# Substitutions in a nanobody against a Cellulomonas fengjieae DUF6318 protein

The target, a DUF6318 family protein from Cellulomonas fengjieae: MPPEAMSTPSGDGAAAAATYFTQLYAYAYATADLTAWKAMSEPDCQFCNSVTEDINSMILERGSETSAPIVVTSAVGTPIEPGAFYSATVHMHQGASTRYDRDGNVVTTGVARSYELLFALAWRDGWFVRQIDTTTLDETAAP

The starting nanobody: QVQLQESGGGLVQAGGSLRLSCAASGNISSGSLMGWYRQAPGKEREFVAAIFRNEYAQYADSVKGRFTISRDNAKNTVYLQMNSLKPEDTAVYYCASMNLDYWGQGTQVTVSS

Predicted complex (target, then binder):
């Protein structure tokens, strides 16, 4: 369920929206349910589309994915054009992951990593993700 | 320490064009959000345009279709191409690193009627 803080067009609202979308990433991979993800993604969001395409491919191949939880360690929102456009910087730790094929064989594994996510967010009586720019943080920073 | 230096301002007739440059030095993060704000005398500073490292760009409604922001990450430089200039565009234009809170000293743009 979306956090109540997301109901306001503010820096804190943008931070809450970015945090929520970061958790939707994990939810979408774990469940293959893209409904909330797509509803919040703008059509031109390349990051959003690449995730949708990856999950759709996994579904078509009848694979699955498990991971240790995503931990959001900080989120800071900044009004860029108040009432309309915001940025948010999210720091998060993505746990180790394993992808399986239809027969349950391991296809690939992902190591735990920390990321900085820079969100471009639009407010239109709700939050929409226009783009995400990702930066991998130091590999030794995994807790 | 990040230092931002604007250039390219000046006087131009309405309908004309200018191109602003913002050279960045110091420890600029490659993931920085860079942009332009402007401030006319007696008014609050207002958003003009922003660009992400991946070149995604956002514009204020008042400049959409007339201004184009771009960046050259190899040169650590951000550009603002301003076309179809109006007297209302007269302001000091500031380059900013919005996620690091660094600002340049500004460059004057004056659009005569």
């Amino acid at each position: 369920m979306p956090p109540e803080a997301m109901s306001t067009p503010s820096g804190d609202g943008a931070a809450a929206a970015a945090t929520y979308f970061t958790q939707l990433y994990a939810y979408a991979y774990a469940t293959a349910d893209l409904t909330a993800w797509k509803a919040m993604s703008e059509p031109d969001c390349q990051f959003c589309n690449s995730v949708t395409e990856d999950i759709n491919s996994m579904i078509l191949e009848r694979g699955s994915e498990t991971s240790a939880p995503i931990v959001v360690t900080s989120a800071v929102g900044t009004p860029i054009e108040p009432g309309a456009f915001y940025s948010a910087t999210v720091h998060m730790h993505q746990g180790a992951s394993t992808r399986y094929d239809r027969d349950g064989n391991v296809v690939t594994t992902g190591v735990a990593r920390s990321y900085e996510l820079l969100f471009a967010l639009a407010w239109r009586d709700g939050w929409f993700v226009r783009q995400i720019d990702t930066t991998t943080l130091d590999e030794t920073a995994a807790p | 320490q990040v230092q931002l230096q604007e250039s390219g301002g000046g006087l131009v007739q309405a309908g004309g064009s200018l191109r602003l440059s913002c050279a960045a030095s110091g420890n600029i993060s490659s993931g920085s959000l860079m942009g332009w704000y402007r401030q006319a005398p007696g008014k609050e500073r207002e958003f003009v345009a922003a660009i992400f490292r991946n070149e995604y760009a956002q514009y204020a409604d008042s400049v959409k279709g007339r201004f184009t922001i771009s960046r050259d990450n190899a040169k650590n430089t951000v550009y603002l191409q301003m076309n179809s200039l109006k007297p209302e565009d007269t302001a000091v234009y500031y380059c900013a690193s919005m996620n690091l809170d660094y600002w340049g000293q500004g460059t004057q743009v004056t659009v005569s009627s």

The site lay on the target's beta strands. Binder Leu33, Phe47 and Met98 gathered around target Ile80, whose backbone formed a hydrogen bond with binder Tyr37. From the binder's CDR2, Phe52, Tyr56 and Gln58 together covered target Phe85, Leu118 to Ala120, Arg130 and Gln131. Numbering is sequential along each chain and follows no antibody scheme.

Nothing was assayed: all structures and effects on binding were predicted by a model. Each mutant was built from the running best, and only improvements were carried forward.

## S32G/M98A

Introduced into the starting binder, S32G/M98A was a predicted improvement for binding. Gly32 grazed target Leu118, where serine had made no lasting contact. Ala98 gave up methionine's contact with target Ile80, while binder Leu100 settled against Ile80 and Thr78. Shortening residue 98 may have made room for Leu100, but neither substitution was tested alone. The pair became the running best.

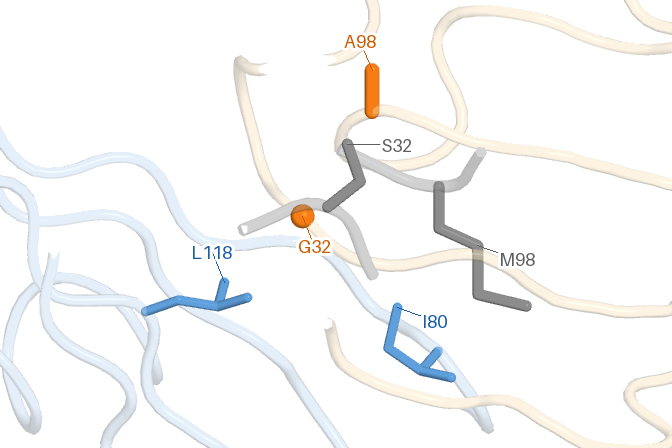
S32G/M98A near target Ile80 and Leu118, with old side chains gray, new ones orange and target residues blue. Here and below, any dashes link polar atoms that lie close in one sampled model; the text counts only contacts that most of the models share.

## A50L

With A50L made, binding was predicted to be better. Alanine had scarcely reached target Ile80, whereas leucine lay against both Ile80 and Phe85, probably filling a hydrophobic gap. Further along CDR2, the backbones of Arg53 and Asn54 gained hydrogen bonds to target Asp133, and Asn54 also bonded to the backbone of target Ile132. The running best now carried S32G/A50L/M98A.

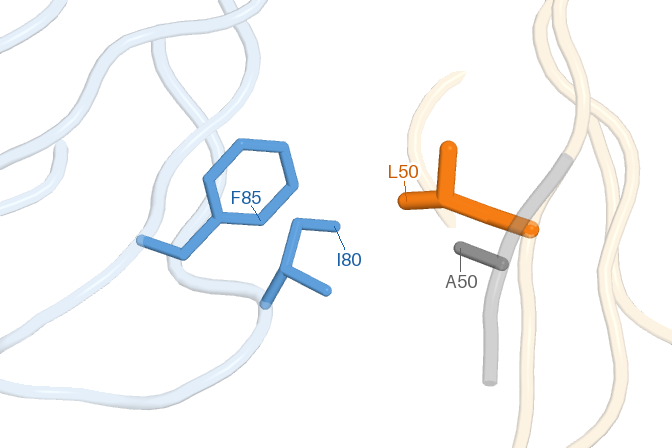
A50L beside target Ile80 and Phe85.

## N54T

Computed against the running best, N54T was strongly negative for binding. Threonine kept the backbone bond to target Asp133 and added a side-chain bond there, but lost asparagine's bond to the Ile132 backbone. The shorter, branched side chain probably could not match the amide's reach.

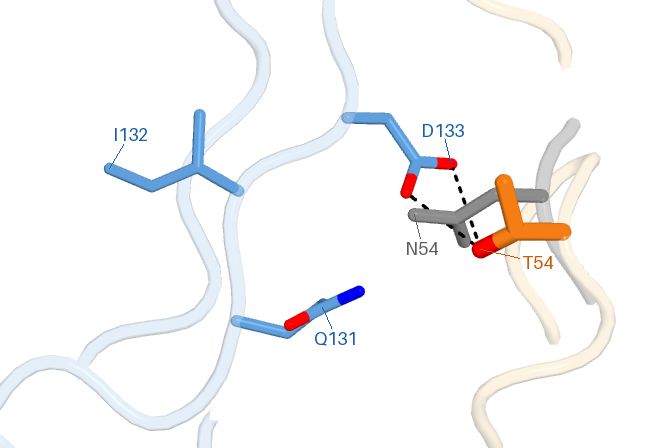
N54T with target Gln131, Ile132 and Asp133.

## G32Y

In this binder, G32Y was a large predicted setback. Tyrosine found no stable partner in place of glycine's light touch on target Leu118. Binder Leu33 now leaned on Leu118, but Asn54 lost its bond to target Ile132, suggesting that bulk in CDR1 disturbed the neighbouring loop.

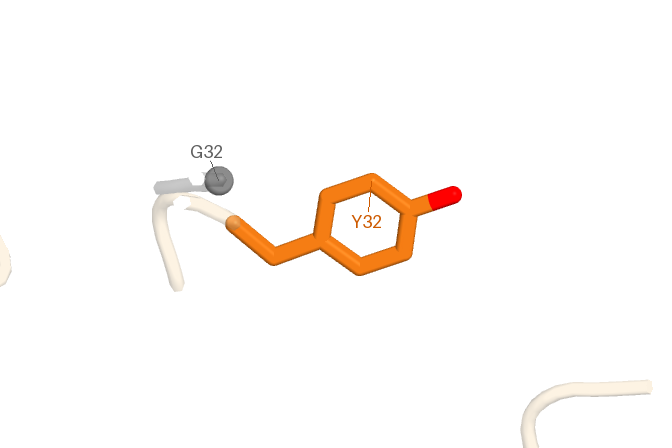
G32Y, with no target residue near enough to be drawn.

## L50Y

Once L50Y was made, binding was expected to be much poorer. Tyrosine met target Ile80 and Phe85 as leucine had, and new contacts included a hydrogen bond from binder Asn99 to target Thr78. However, binder Phe52 left target Phe119, and the Arg53 and Asn54 bonds to target Asp133 and Ile132, respectively, disappeared. The larger ring may have nudged CDR2 out of place.

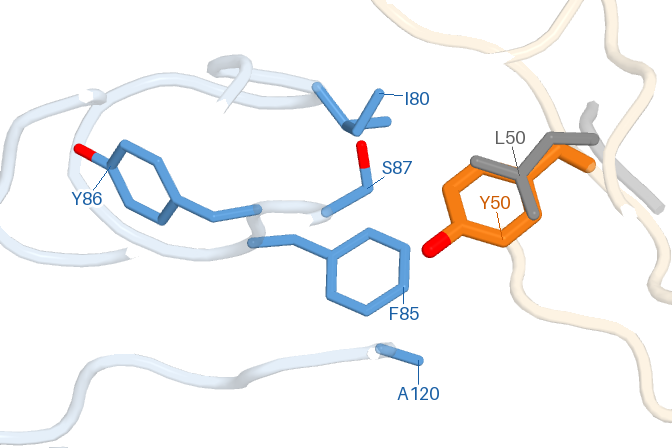
L50Y among target Ile80, Phe85, Tyr86, Ser87 and Ala120.

## N54Y

Compared with the running best, N54Y had a negative computed effect on binding. The ring still rested on target Asp133, but asparagine's hydrogen bonds to Ile132 and Asp133 were gone. Surface contact alone seemed a poor replacement for that polar fit.

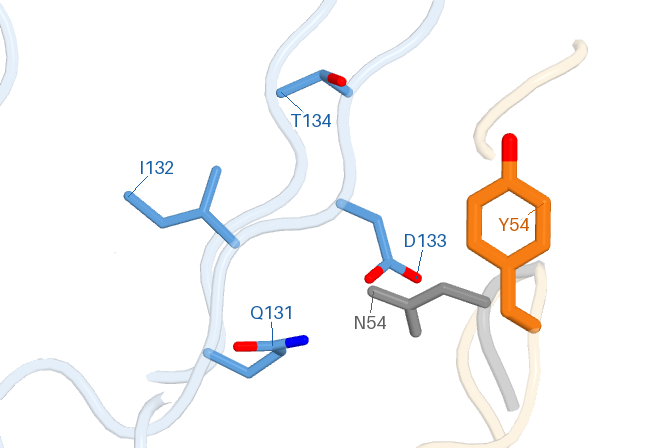
N54Y alongside target Gln131 to Thr134.

## Q58M

Introducing Q58M was a major setback for modelled binding. Methionine preserved glutamine's contact with target Phe85 but, lacking the amide, lost the hydrogen bond to Arg130. Binder Leu50 also parted from Phe85, while Arg53 and Asn54 lost their respective bonds to target Asp133 and Ile132. Gln58 may therefore help to position the whole loop.

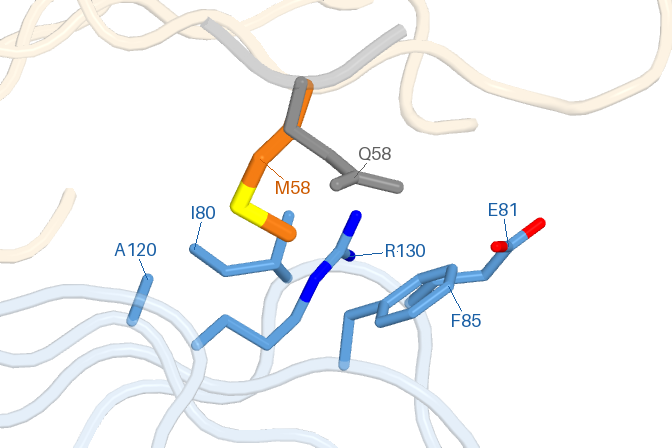
Q58M with target Ile80, Glu81, Phe85, Ala120 and Arg130.

## G31L/Y56N

With G31L/Y56N, binding was predicted to be poorer. Leu31 lost glycine's glancing contacts with target Glu116, Leu118 and Thr135. Where Tyr56 had covered target Ala120, Arg130 and Gln131, asparagine only brushed Asp44 and Gln131. The binder shifted, and its hydrogen bonds to target Ile132 and Asp133 broke. Either substitution could have been responsible.

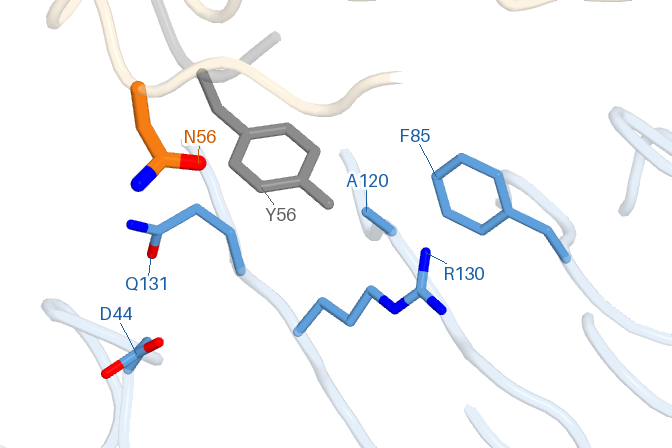
Y56N with target Asp44, Phe85, Ala120, Arg130 and Gln131.

## F52W

Against the running best, the computed outcome of F52W was strongly negative. Phenylalanine had spanned target Leu118, Phe119, Ala120 and Asp133, whereas tryptophan retained only Ala120. Binder Leu50 came off target Phe85, and the Arg53 bond to target Asp133 and Asn54 bond to Ile132 were lost. The bigger ring apparently fitted at its neighbours' expense.

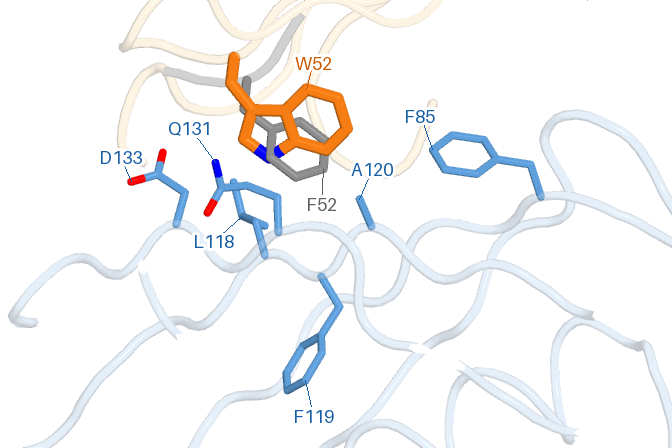
F52W near target Phe85, Leu118 to Ala120, Gln131 and Asp133.

## L33N/F52L

Introduced together, L33N/F52L was a severe setback for predicted binding. Leu33 had skimmed target Ile80, Ser87 and Leu118, and Phe52 had lain across the Leu118 strand. The mutant could not be placed reliably on the target, so its contacts offered no explanation. Both substitutions removed hydrophobic surface, which was one plausible cause.

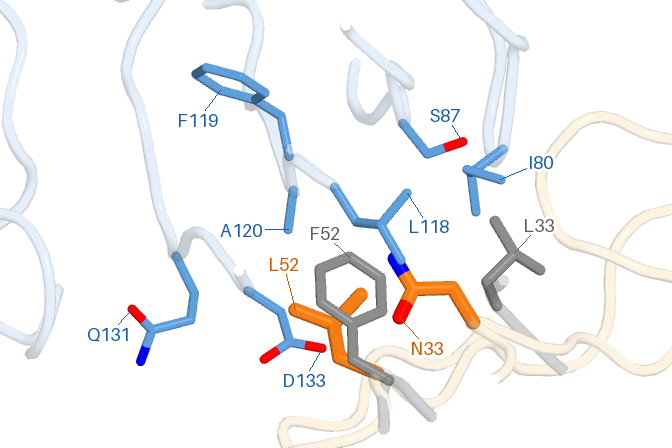
L33N/F52L with target Ile80, Ser87, Leu118 to Ala120 and Asp133.

## Y56Q

After Y56Q, binding was expected to be weaker. Glutamine formed hydrogen bonds with target Gln131 and the Asp44 backbone and touched Gln46, but abandoned tyrosine's contacts with Ala120 and Arg130. Binder Phe52 traded target Leu118 and Phe119 for Gln131 and Ile132, and Arg53 lost its backbone bond to target Asp133. New hydrogen bonds apparently did not repay the loss of the ring.

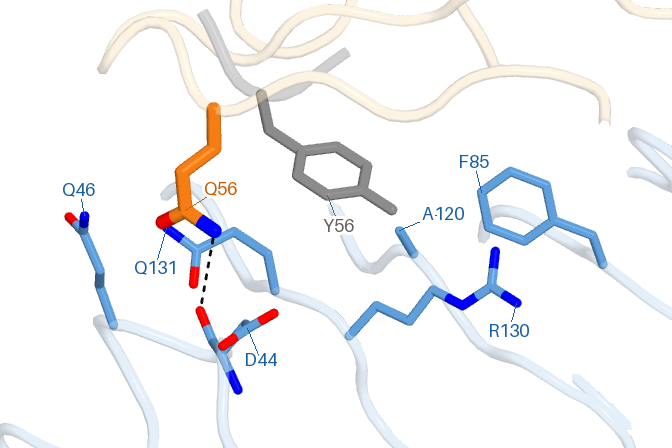
Y56Q among target Asp44, Gln46, Ala120, Arg130 and Gln131.

## F52W/Q58K

Computed against the running best, F52W/Q58K was negative for binding. Trp52 kept target Leu118 to Ala120 and exchanged Asp133 for Phe85. Lys58 stayed on target Phe85 and formed a salt bridge with Glu81, but put a positive charge beside Arg130, formerly a hydrogen-bond partner. Binder Leu50, Arg53 and Asn54 suffered the same losses as with F52W alone. The setback was smaller this time, so lysine may have partly offset the tryptophan.

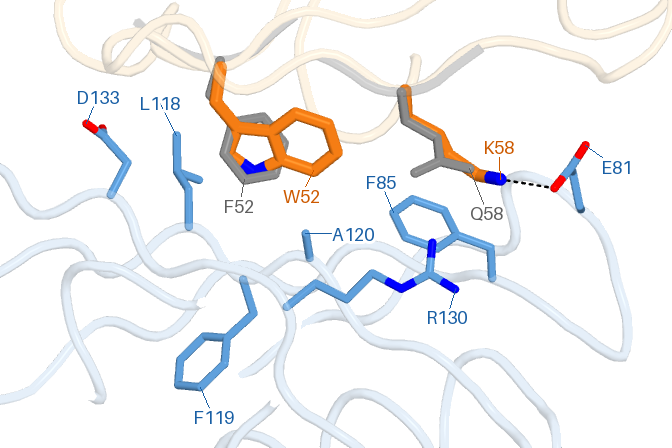
F52W/Q58K with target Glu81, Phe85, Leu118 to Ala120, Arg130 and Asp133.

## G31L/L100Y

Placed in this binder, G31L/L100Y was a predicted setback. Leu31 again made no lasting contact. Tyr100 kept target Thr78 but swapped leucine's contact with Ile80 for a hydrogen bond to the Pro79 backbone. The CDR2 bonds to target Ile132 and Asp133 vanished, as in the earlier G31L mutant, which cast suspicion on Leu31 without isolating it.

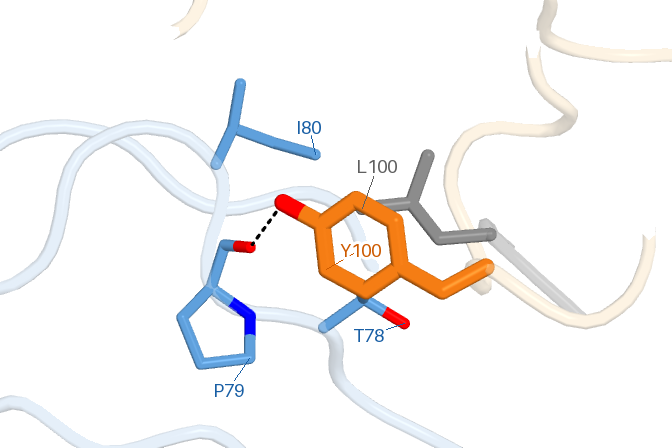
L100Y beside target Thr78, Pro79 and Ile80.

## N54H

With N54H made, modelled binding was poorer. Like threonine, histidine bonded to target Asp133 through both backbone and side chain but missed Ile132, again pointing to the value of asparagine's bond there. The contacts did not explain why histidine cost less than threonine.

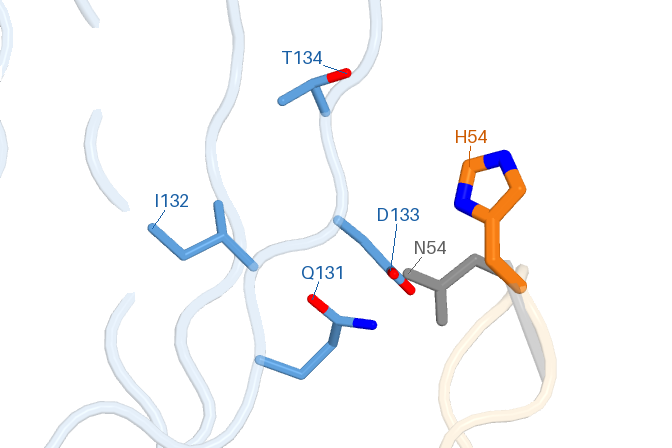
N54H alongside target Gln131 to Thr134.

## R53P/N99D

Relative to the running best, R53P/N99D was computed to be strongly negative. Proline, which has no backbone NH, lost Arg53's bond to target Asp133. Asn99 had bonded to target Thr89, whereas Asp99 lay against Thr19, with the binder docked differently. The effects of the substitutions could not be separated.

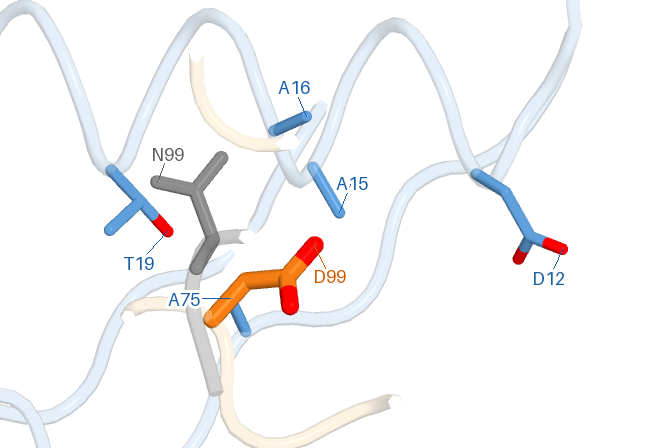
N99D near target Asp12, Ala15, Ala16, Thr19 and Ala75, with the old binder overlaid on the new pose.

## N54R

Introduced into this binder, N54R was a setback for predicted binding. Arginine only grazed target Asp133 and Thr134 and kept none of asparagine's hydrogen bonds. Opposite charges did not yield a salt bridge here, perhaps because the side chain was too long.

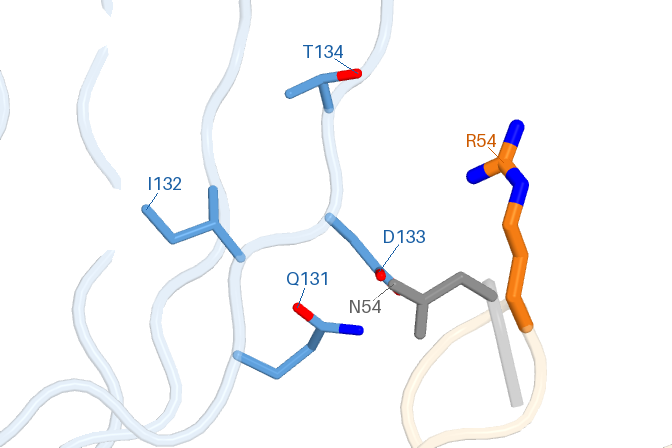
N54R next to target Gln131 to Thr134.

## Y56F

With Y56F, binding was predicted to be better. Phenylalanine retained tyrosine's contacts with target Ala120, Arg130 and Gln131 and added Phe85. Removing the hydroxyl probably let the ring sit more snugly against that nonpolar neighbour. The substitution was kept.

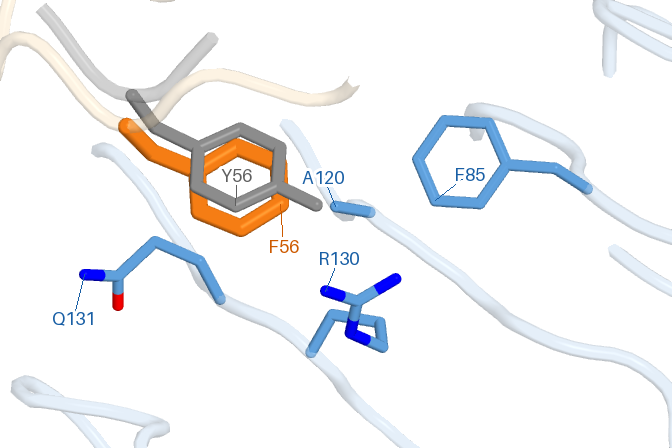
Y56F with target Phe85, Ala120, Arg130 and Gln131.

## The final design and what the target wants

The overall best carried S32G/A50L/Y56F/M98A and was predicted to bind far better than the start, with a confidently modelled interface.

Its sequence: QVQLQESGGGLVQAGGSLRLSCAASGNISSGGLMGWYRQAPGKEREFVALIFRNEFAQYADSVKGRFTISRDNAKNTVYLQMNSLKPEDTAVYYCASANLDYWGQGTQVTVSS

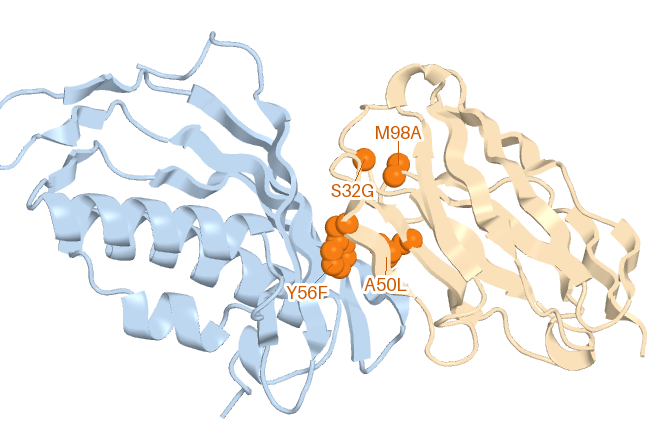
The final complex, with the target pale blue, the binder pale orange and side chains that differ from the start as orange spheres.

The predictions favored close-fitting hydrophobic cover over the target's strands. On the binder, that meant Phe47 and Leu100 around target Ile80, leucine at 50 bridging Ile80 and Phe85, and phenylalanines at 52 and 56 around Ala120. Larger rings at 50 or 52 and amides at 56 fared worse.

They also favored specific polar pairings of binder with target: Tyr37 with the Ile80 backbone, Gln58 with Arg130, Asn99 with Thr89, Arg53 with Asp133 (including a salt bridge in the final design), and Asn54 with Ile132 and Asp133. No replacement tried at 54 matched asparagine.

Small residues at 31, 32 and 98 accompanied the best predictions, although only position 32 was varied alone. Above all, the predictions argued against disturbing the CDR2 hydrogen bonds to target Ile132 and Asp133, even in exchange for new contacts elsewhere.